# Side-chain changes in a minibinder for a flavin reductase-like protein

The target was a flavin reductase-like domain-containing protein from Actinomycetes. Its site comprised a helix and loop spanning residues 95–108, a strand-turn-strand segment with its tail at 164–175, and part of an earlier helix. All structures and binding effects described here were computed, and none was measured.

Target sequence: MPEGVRTQTKGAADAGPPPGPEEFRAVLSRLASGVVAVTGLDSEGRPAGLTVSSFVSVSLDPPLVSFCVARTSRTWPLLRAGGRVCVNILSEGQAADAARFAVRDADRFGGVRWRPSPAGLPVLDGGLAWLECTVREEHGAGDHDIVICHVDRLRGTGEAGPLVRFRGGYGRLEPSFD

Starting binder, 63 residues: PDFDPEDFPDDPDLYYTLLDFLERLKNGEVSDEKGERYGGIRMPSKKEAEEILRVVLDLIKNR

Predicted starting complex, target first:
Amino acid sequence: MPEGVRTQTKGAADAGPPPGPEEFRAVLSRLASGVVAVTGLDSEGRPAGLTVSSFVSVSLDPPLVSFCVARTSRTWPLLRAGGRVCVNILSEGQAADAARFAVRDADRFGGVRWRPSPAGLPVLDGGLAWLECTVREEHGAGDHDIVICHVDRLRGTGEAGPLVRFRGGYGRLEPSFD
Amino acid sequence: PDFDPEDFPDDPDLYYTLLDFLERLKNGEVSDEKGERYGGIRMPSKKEAEEILRVVLDLIKNR
Repeated sequence: MPEGVRTQTKGAADAGPPPGPEEFRAVLSRLASGVVAVTGLDSEGRPAGLTVSSFVSVSLDPPLVSFCVARTSRTWPLLRAGGRVCVNILSEGQAADAARFAVRDADRFGGVRWRPSPAGLPVLDGGLAWLECTVREEHGAGDHDIVICHVDRLRGTGEAGPLVRFRGGYGRLEPSFD
Repeated sequence: PDFDPEDFPDDPDLYYTLLDFLERLKNGEVSDEKGERYGGIRMPSKKEAEEILRVVLDLIKNR
């Protein structure tokens, strides 16, 4: 496909092919990001959740946040149906928890301590903060959907260092003046 | 390995992370015992990588 079409005239700058998935992932992984668990209740009131590292602030007034979910997610439909989710900002000690919430068809909550938020949503123990959210919009973007949520309530809960997604792994910050 | 990319639909890059952990653990690399550092960011130590792998493999085995 990339080699078959040449539509540019002599005066246009040559463009290389777009990056393949491996190069895209390798380069983008140099952007250090926080890690969140997006949790909620399924239609039977059972906890469900997934991990993302695409969480960002979008707006202060109104208070909006966003994250991206893979279109192949089997968990996001369960969370979407409830219309409300909790975003748990993960701490440096929660790398294994983050990995748990990525495993297909597993008992993700069997080894995790949590308590209900004021709206009854799962709040994971040990995190740095939680945000109680209402899902407002979903926008398709390639192989993911961009989810925009209104933040109804939030609370900082911990003073540990953050869990960081970096170079394809889960790292932490260390104090340093070097 | 006892997992494949389809085991991680919510984080497809995790497959490659775990594969890398498995290879480093098999090779017994001493330089990774404390975890690699990039300025103020420290990546998982050998013990931390082992724990993450154990949790994931147990979940896959028991589902």

Initially, the binder's acidic N-terminal loop lay against target R104, its short strand paired with target R172, and its second helix covered target A95, A99, R100 and V103. Each variant changed the binder and was compared with the best design so far.

1. With I41K and R63E, predicted affinity fell sharply. Strand residue I41 had packed on target F166, while terminal R63 had hydrogen-bonded to the target R104 backbone and touched D105. No reliable complex emerged. Placing a charge against F166 was a plausible cause, but the changes were not tested separately.

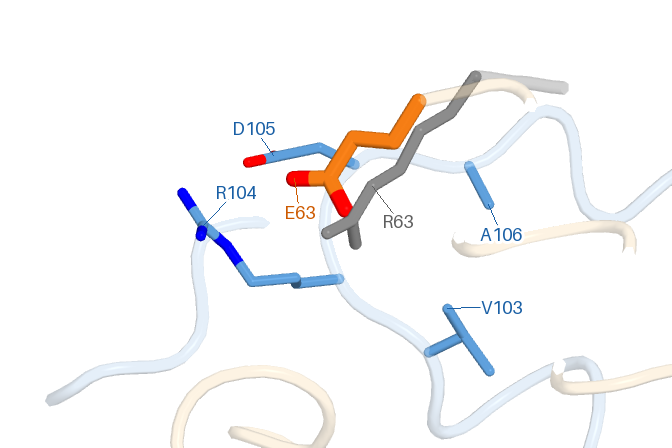
R63E beside target V103, R104, D105 and A106, with the old side chain gray, the new one orange and target residues blue. Each close-up shows one of several predicted models, with close polar atoms joined by dashes; the text counts only contacts that most of the models share.

2. M43I left predicted affinity about the same. In the binder's strand, methionine had rested on target F166, G169 and G171, whereas the shorter, branched isoleucine only grazed Y170 and G171. New contacts from binder D10 to target A70 and T72 may have compensated. M43 stayed.

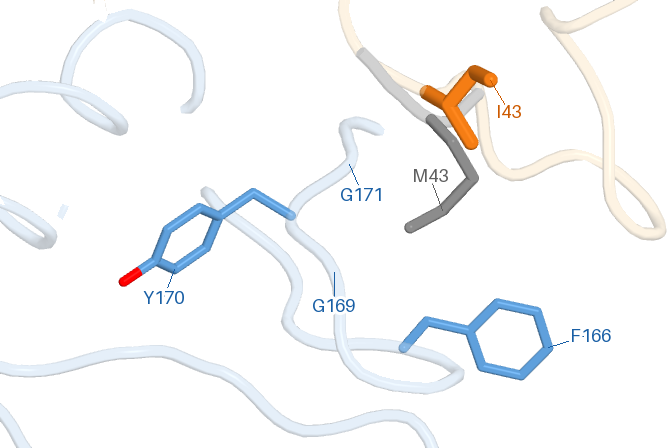
M43I with target F166, G169, Y170 and G171.

3. R37W was computed to be unfavorable and was dropped. The loop arginine had formed a salt bridge with target E174. Tryptophan still packed there but could not pair with the charge, which probably contributed to the decline.

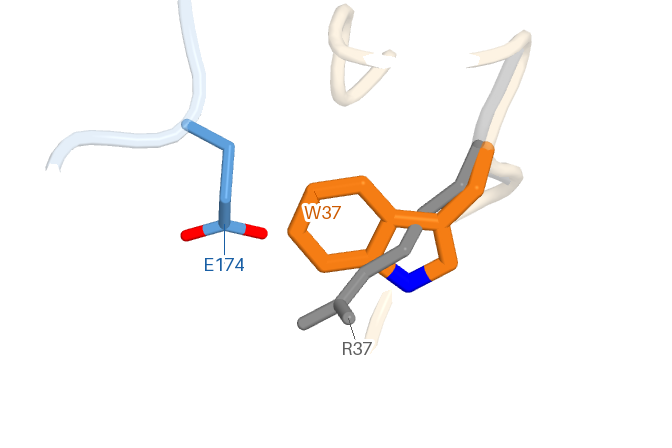
R37W with target E174.

4. Predicted affinity rose with P9E and D13E, and both were carried forward. Loop residue P9 had simply packed on target R104; glutamate added a salt bridge and a hydrogen bond to R74, plus backbone pairing with A102 that proline, lacking an amide hydrogen, could not donate. In the first helix, the longer E13 exchanged a salt bridge to target R25 for one to R165. Either change could have supplied the gain.

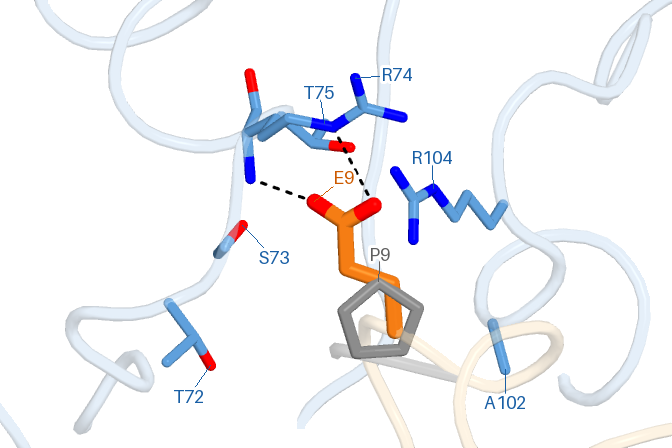
P9E with target S73, R74, A102 and R104.

5. F21Y had no clear predicted effect and was not adopted. In the first helix, F21 had made no lasting target contact, and tyrosine only brushed target G169 and Y170. The second helix gained some packing, while binder E6 and E13 lost salt bridges.

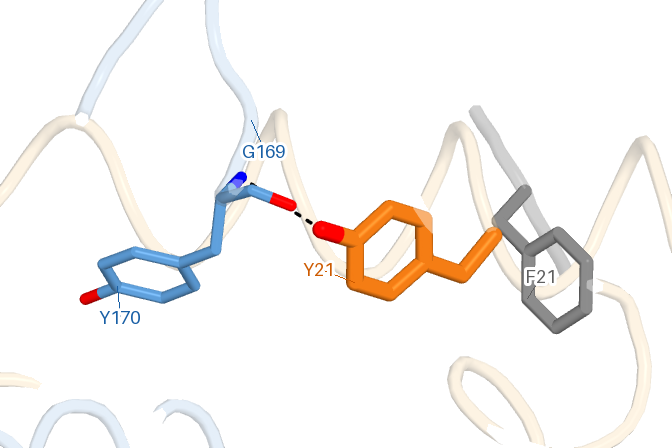
F21Y near target G169 and Y170.

6. The predicted effect of Y38Q with R42I was negative, so neither was kept. In the loop, glutamine retained tyrosine's contact with target F166 but lost R167. In the strand, isoleucine preserved backbone pairing with target R172 but gave up the E174 salt bridge. Both losses may have mattered.

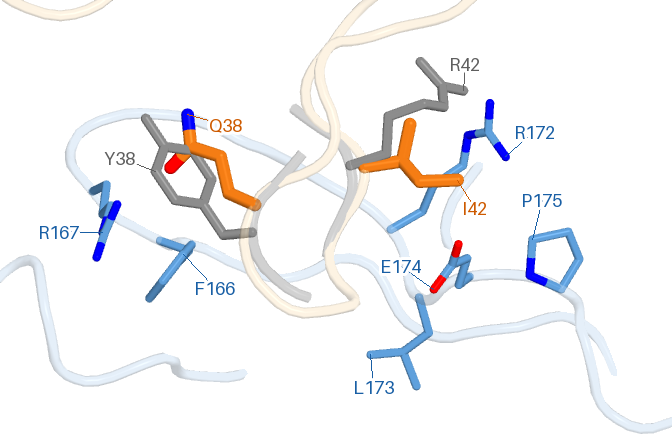
R42I and Y38Q with target F166, R167, R172 and E174.

7. R37K with P44A increased predicted affinity, and the pair entered the best design so far. Lysine only skimmed target E174, where arginine had formed a salt bridge. Just after the binder's strand, A44 replaced proline's packing on target Y170 with a backbone hydrogen bond. The freed amide offered a likely explanation, although its contribution was not isolated.

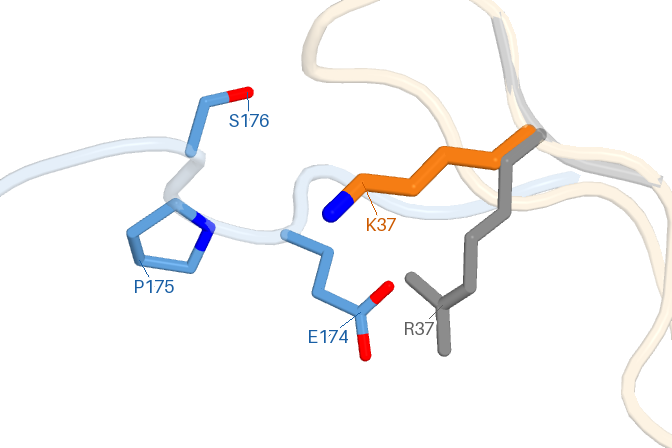
R37K near target E174, P175 and S176.

8. For T17M and E48Q, predicted affinity held roughly level, and both were set aside. In the first helix, methionine traded threonine's hydrogen bond to the target G168 backbone for packing that extended to G169. In the second, glutamine lost the salt bridge to target R172. The added packing may have offset the polar losses.

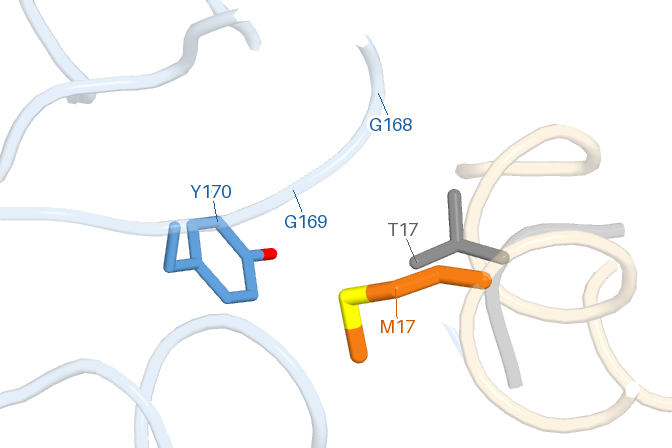
T17M with target G168, G169 and Y170.

9. Predicted affinity decreased with the helix changes L14I and I52M, which were discarded. I14 reached beyond target A99 to A102 and Y170, and M52 beyond A95 to A96 and Y170. However, binder D7 and D11 lost salt bridges and D10 lost its backbone bond to target A102, suggesting that the repacking disturbed the N-terminal loop.

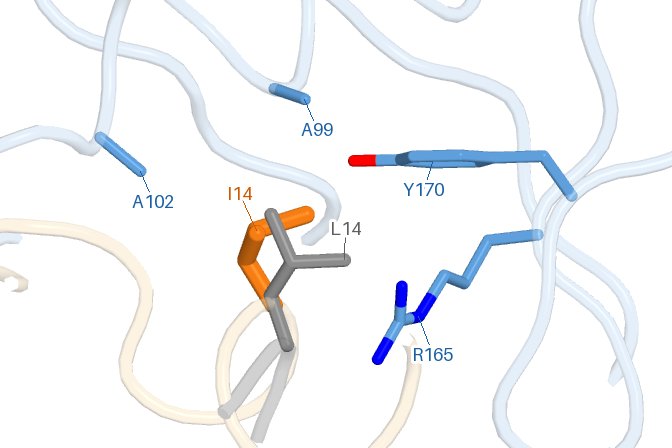
L14I with target A99, A102, R165 and Y170.

10. N27K was computed to be essentially neutral and was not retained. Neither residue at this first-helix position made steady contact with the target, so the added charge had no evident partner.

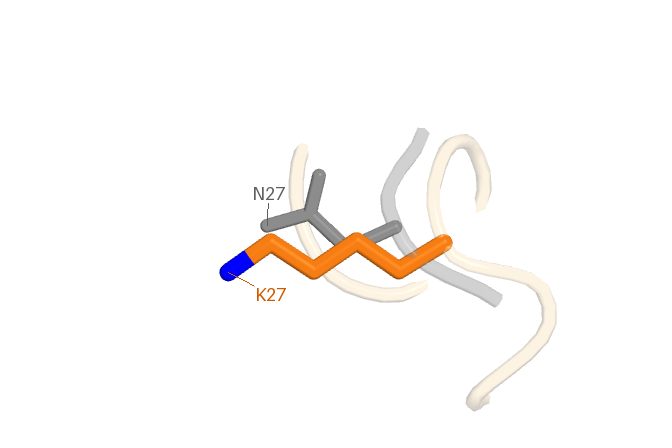
N27K, with no target residue close enough to be drawn.

11. R42Q and V55I lowered predicted affinity and were rejected. Q42 kept backbone pairing with target R172 but, like isoleucine earlier, lost the E174 salt bridge. In the second helix, I55 packed on target R100 as valine had, while binder I52 lost contact with target A95. The repeated decline suggested a role for the charge of R42, though both tests included another change.

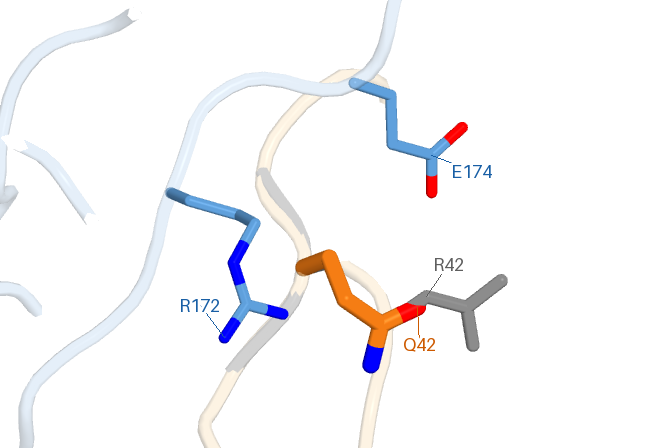
R42Q with target R172 and E174.

12. G39A with E48R was computed to be strongly unfavorable and went no further. Loop residue G39 had scarcely touched target S176, and E48 had paired with target R172. The variant could not be placed reliably. Since E48Q had been tolerated in variant 8, repulsion between arginines or strain in the glycine loop seemed likelier than loss of the salt bridge alone.

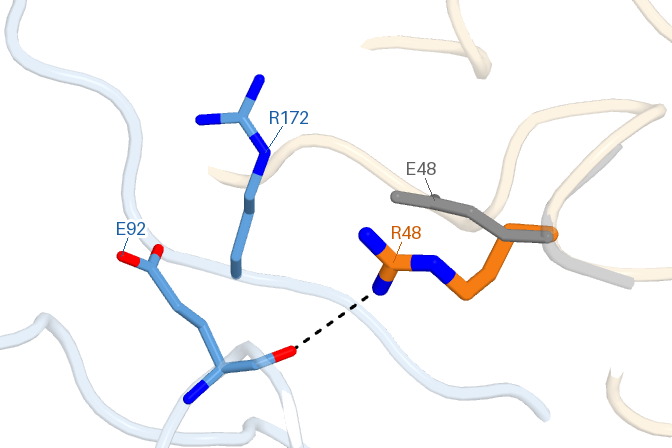
E48R with target E92 and R172.

13. Predicted affinity fell steeply with E9Q and L59H, so the best design so far stood. Q9 merely grazed target R74, losing the salt bridge and the A102 backbone bond. In the second helix, leucine had packed on target R100, V103 and A106; the more polar histidine made only glancing contacts. Separate parts of the interface had thus loosened together.

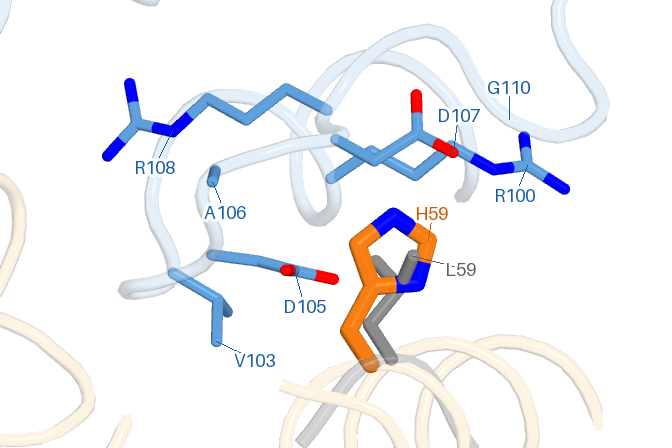
L59H with target R100, V103, D105, A106 and R108.

14. F8W and E9S had a large negative predicted effect and were abandoned. Binder F8 had hardly touched the target, whereas W8 packed on target V103 and paired with the R104 backbone. S9 also bonded to R104 but lost R74 and A102. Binder D7 lost its bonds to R104, suggesting a loop shift whose cause could not be assigned to either change.

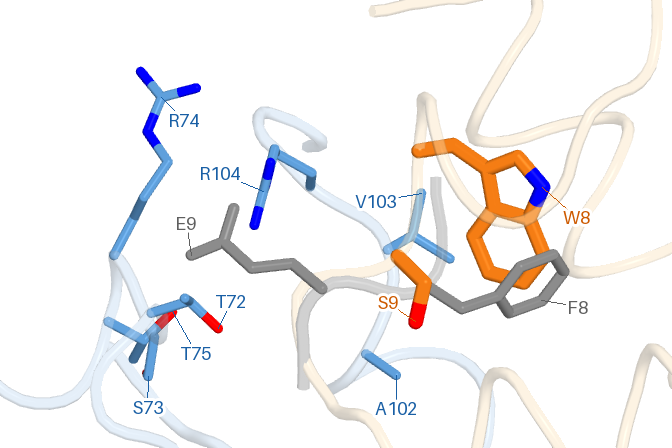
E9S and F8W with target R74, A102, V103 and R104.

15. F21Y, now on the background containing K37 and A44, raised predicted affinity and was kept. Where phenylalanine had no steady contact, the tyrosine hydrogen-bonded to the target Y170 backbone, and binder L14 gained packing on Y170. The contrast with variant 5 suggested that the hydroxyl's value depended on its surroundings, possibly including the earlier P44A.

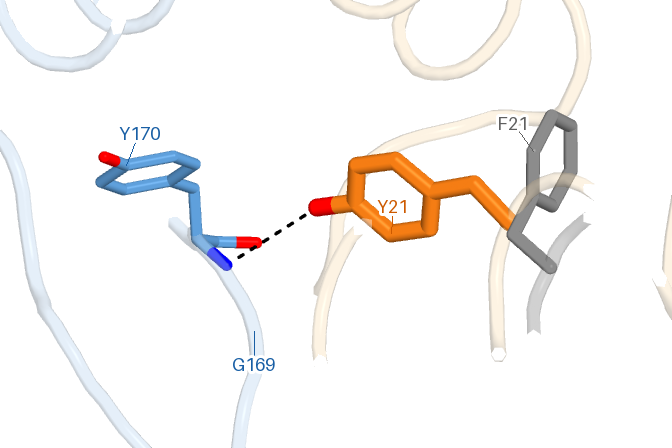
F21Y with target G169 and Y170.

16. D32E with Y38I barely altered predicted affinity, and neither loop change was adopted. Position 32 remained without steady target contact. I38 held target F166 but lost R167, as glutamine had in variant 6, implying that the R167 contact was dispensable here.

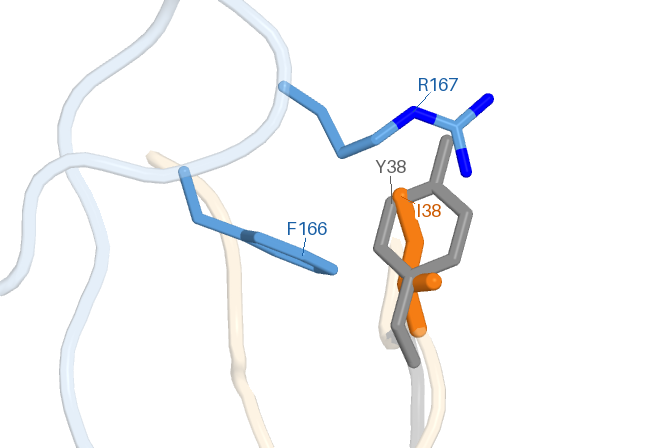
Y38I with target F166 and R167.

17. The predicted effect of E9L with A44V was positive, and both were kept. L9 gave up glutamate's bonds to target R74 and A102, instead packing on V103 and bonding through its backbone to R104. V44 retained the backbone bond to target Y170 and added packing on it. Binder D10 and E13 gained salt bridges to target R104 and R165, respectively. A charge at position 9 was therefore not essential, although credit could not be divided between the changes.

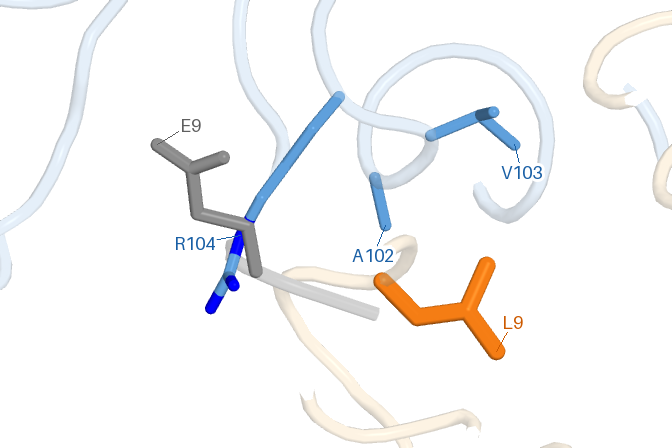
E9L with target A102, V103 and R104, the old binder being laid onto the new pose.

Variant 17 was the best overall, carrying P9L, D13E, F21Y, R37K and P44V relative to the start. Its predicted affinity was much higher than the starting design's, and its interface was modelled with confidence, although the Y21 hydrogen bond was no longer among its steady contacts.

Final binder: PDFDPEDFLDDPELYYTLLDYLERLKNGEVSDEKGEKYGGIRMVSKKEAEEILRVVLDLIKNR

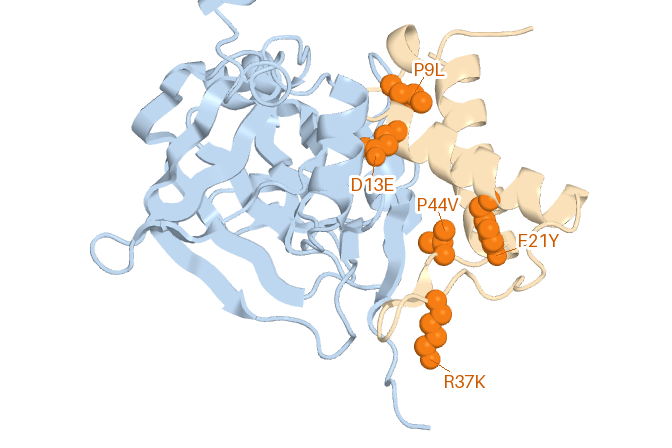
The final complex, with the target pale blue, the binder pale orange and side chains that differ from the start as orange spheres.

The predictions favored a binder that paired its backbone with target Y170, R172 and E174 through positions 44, 42 and 40, and with A102 and R104 through its N-terminal loop. Alanine or valine at 44 and glutamate or leucine at 9 appeared in favorable variants in place of proline. Acidic D10, D11 and E13 suited the target's R104, R108 and R165, while positive residues at 37 and 42 suited E174. Nonpolar I41 and M43 covered target F166, and L14, I52, V55, V56 and L59 covered the surface from A95 to A106. Tyrosine at 21 helped in one background, and positions 27 and 32 tolerated the changes tried.

The predictions disfavored tryptophan at 37 and, less certainly because they came in pairs, uncharged residues at 42, lysine at 41, arginine at 48, histidine at 59, and glutamine or serine at 9. Extra packing was not reliably favorable when the N-terminal loop lost polar contacts.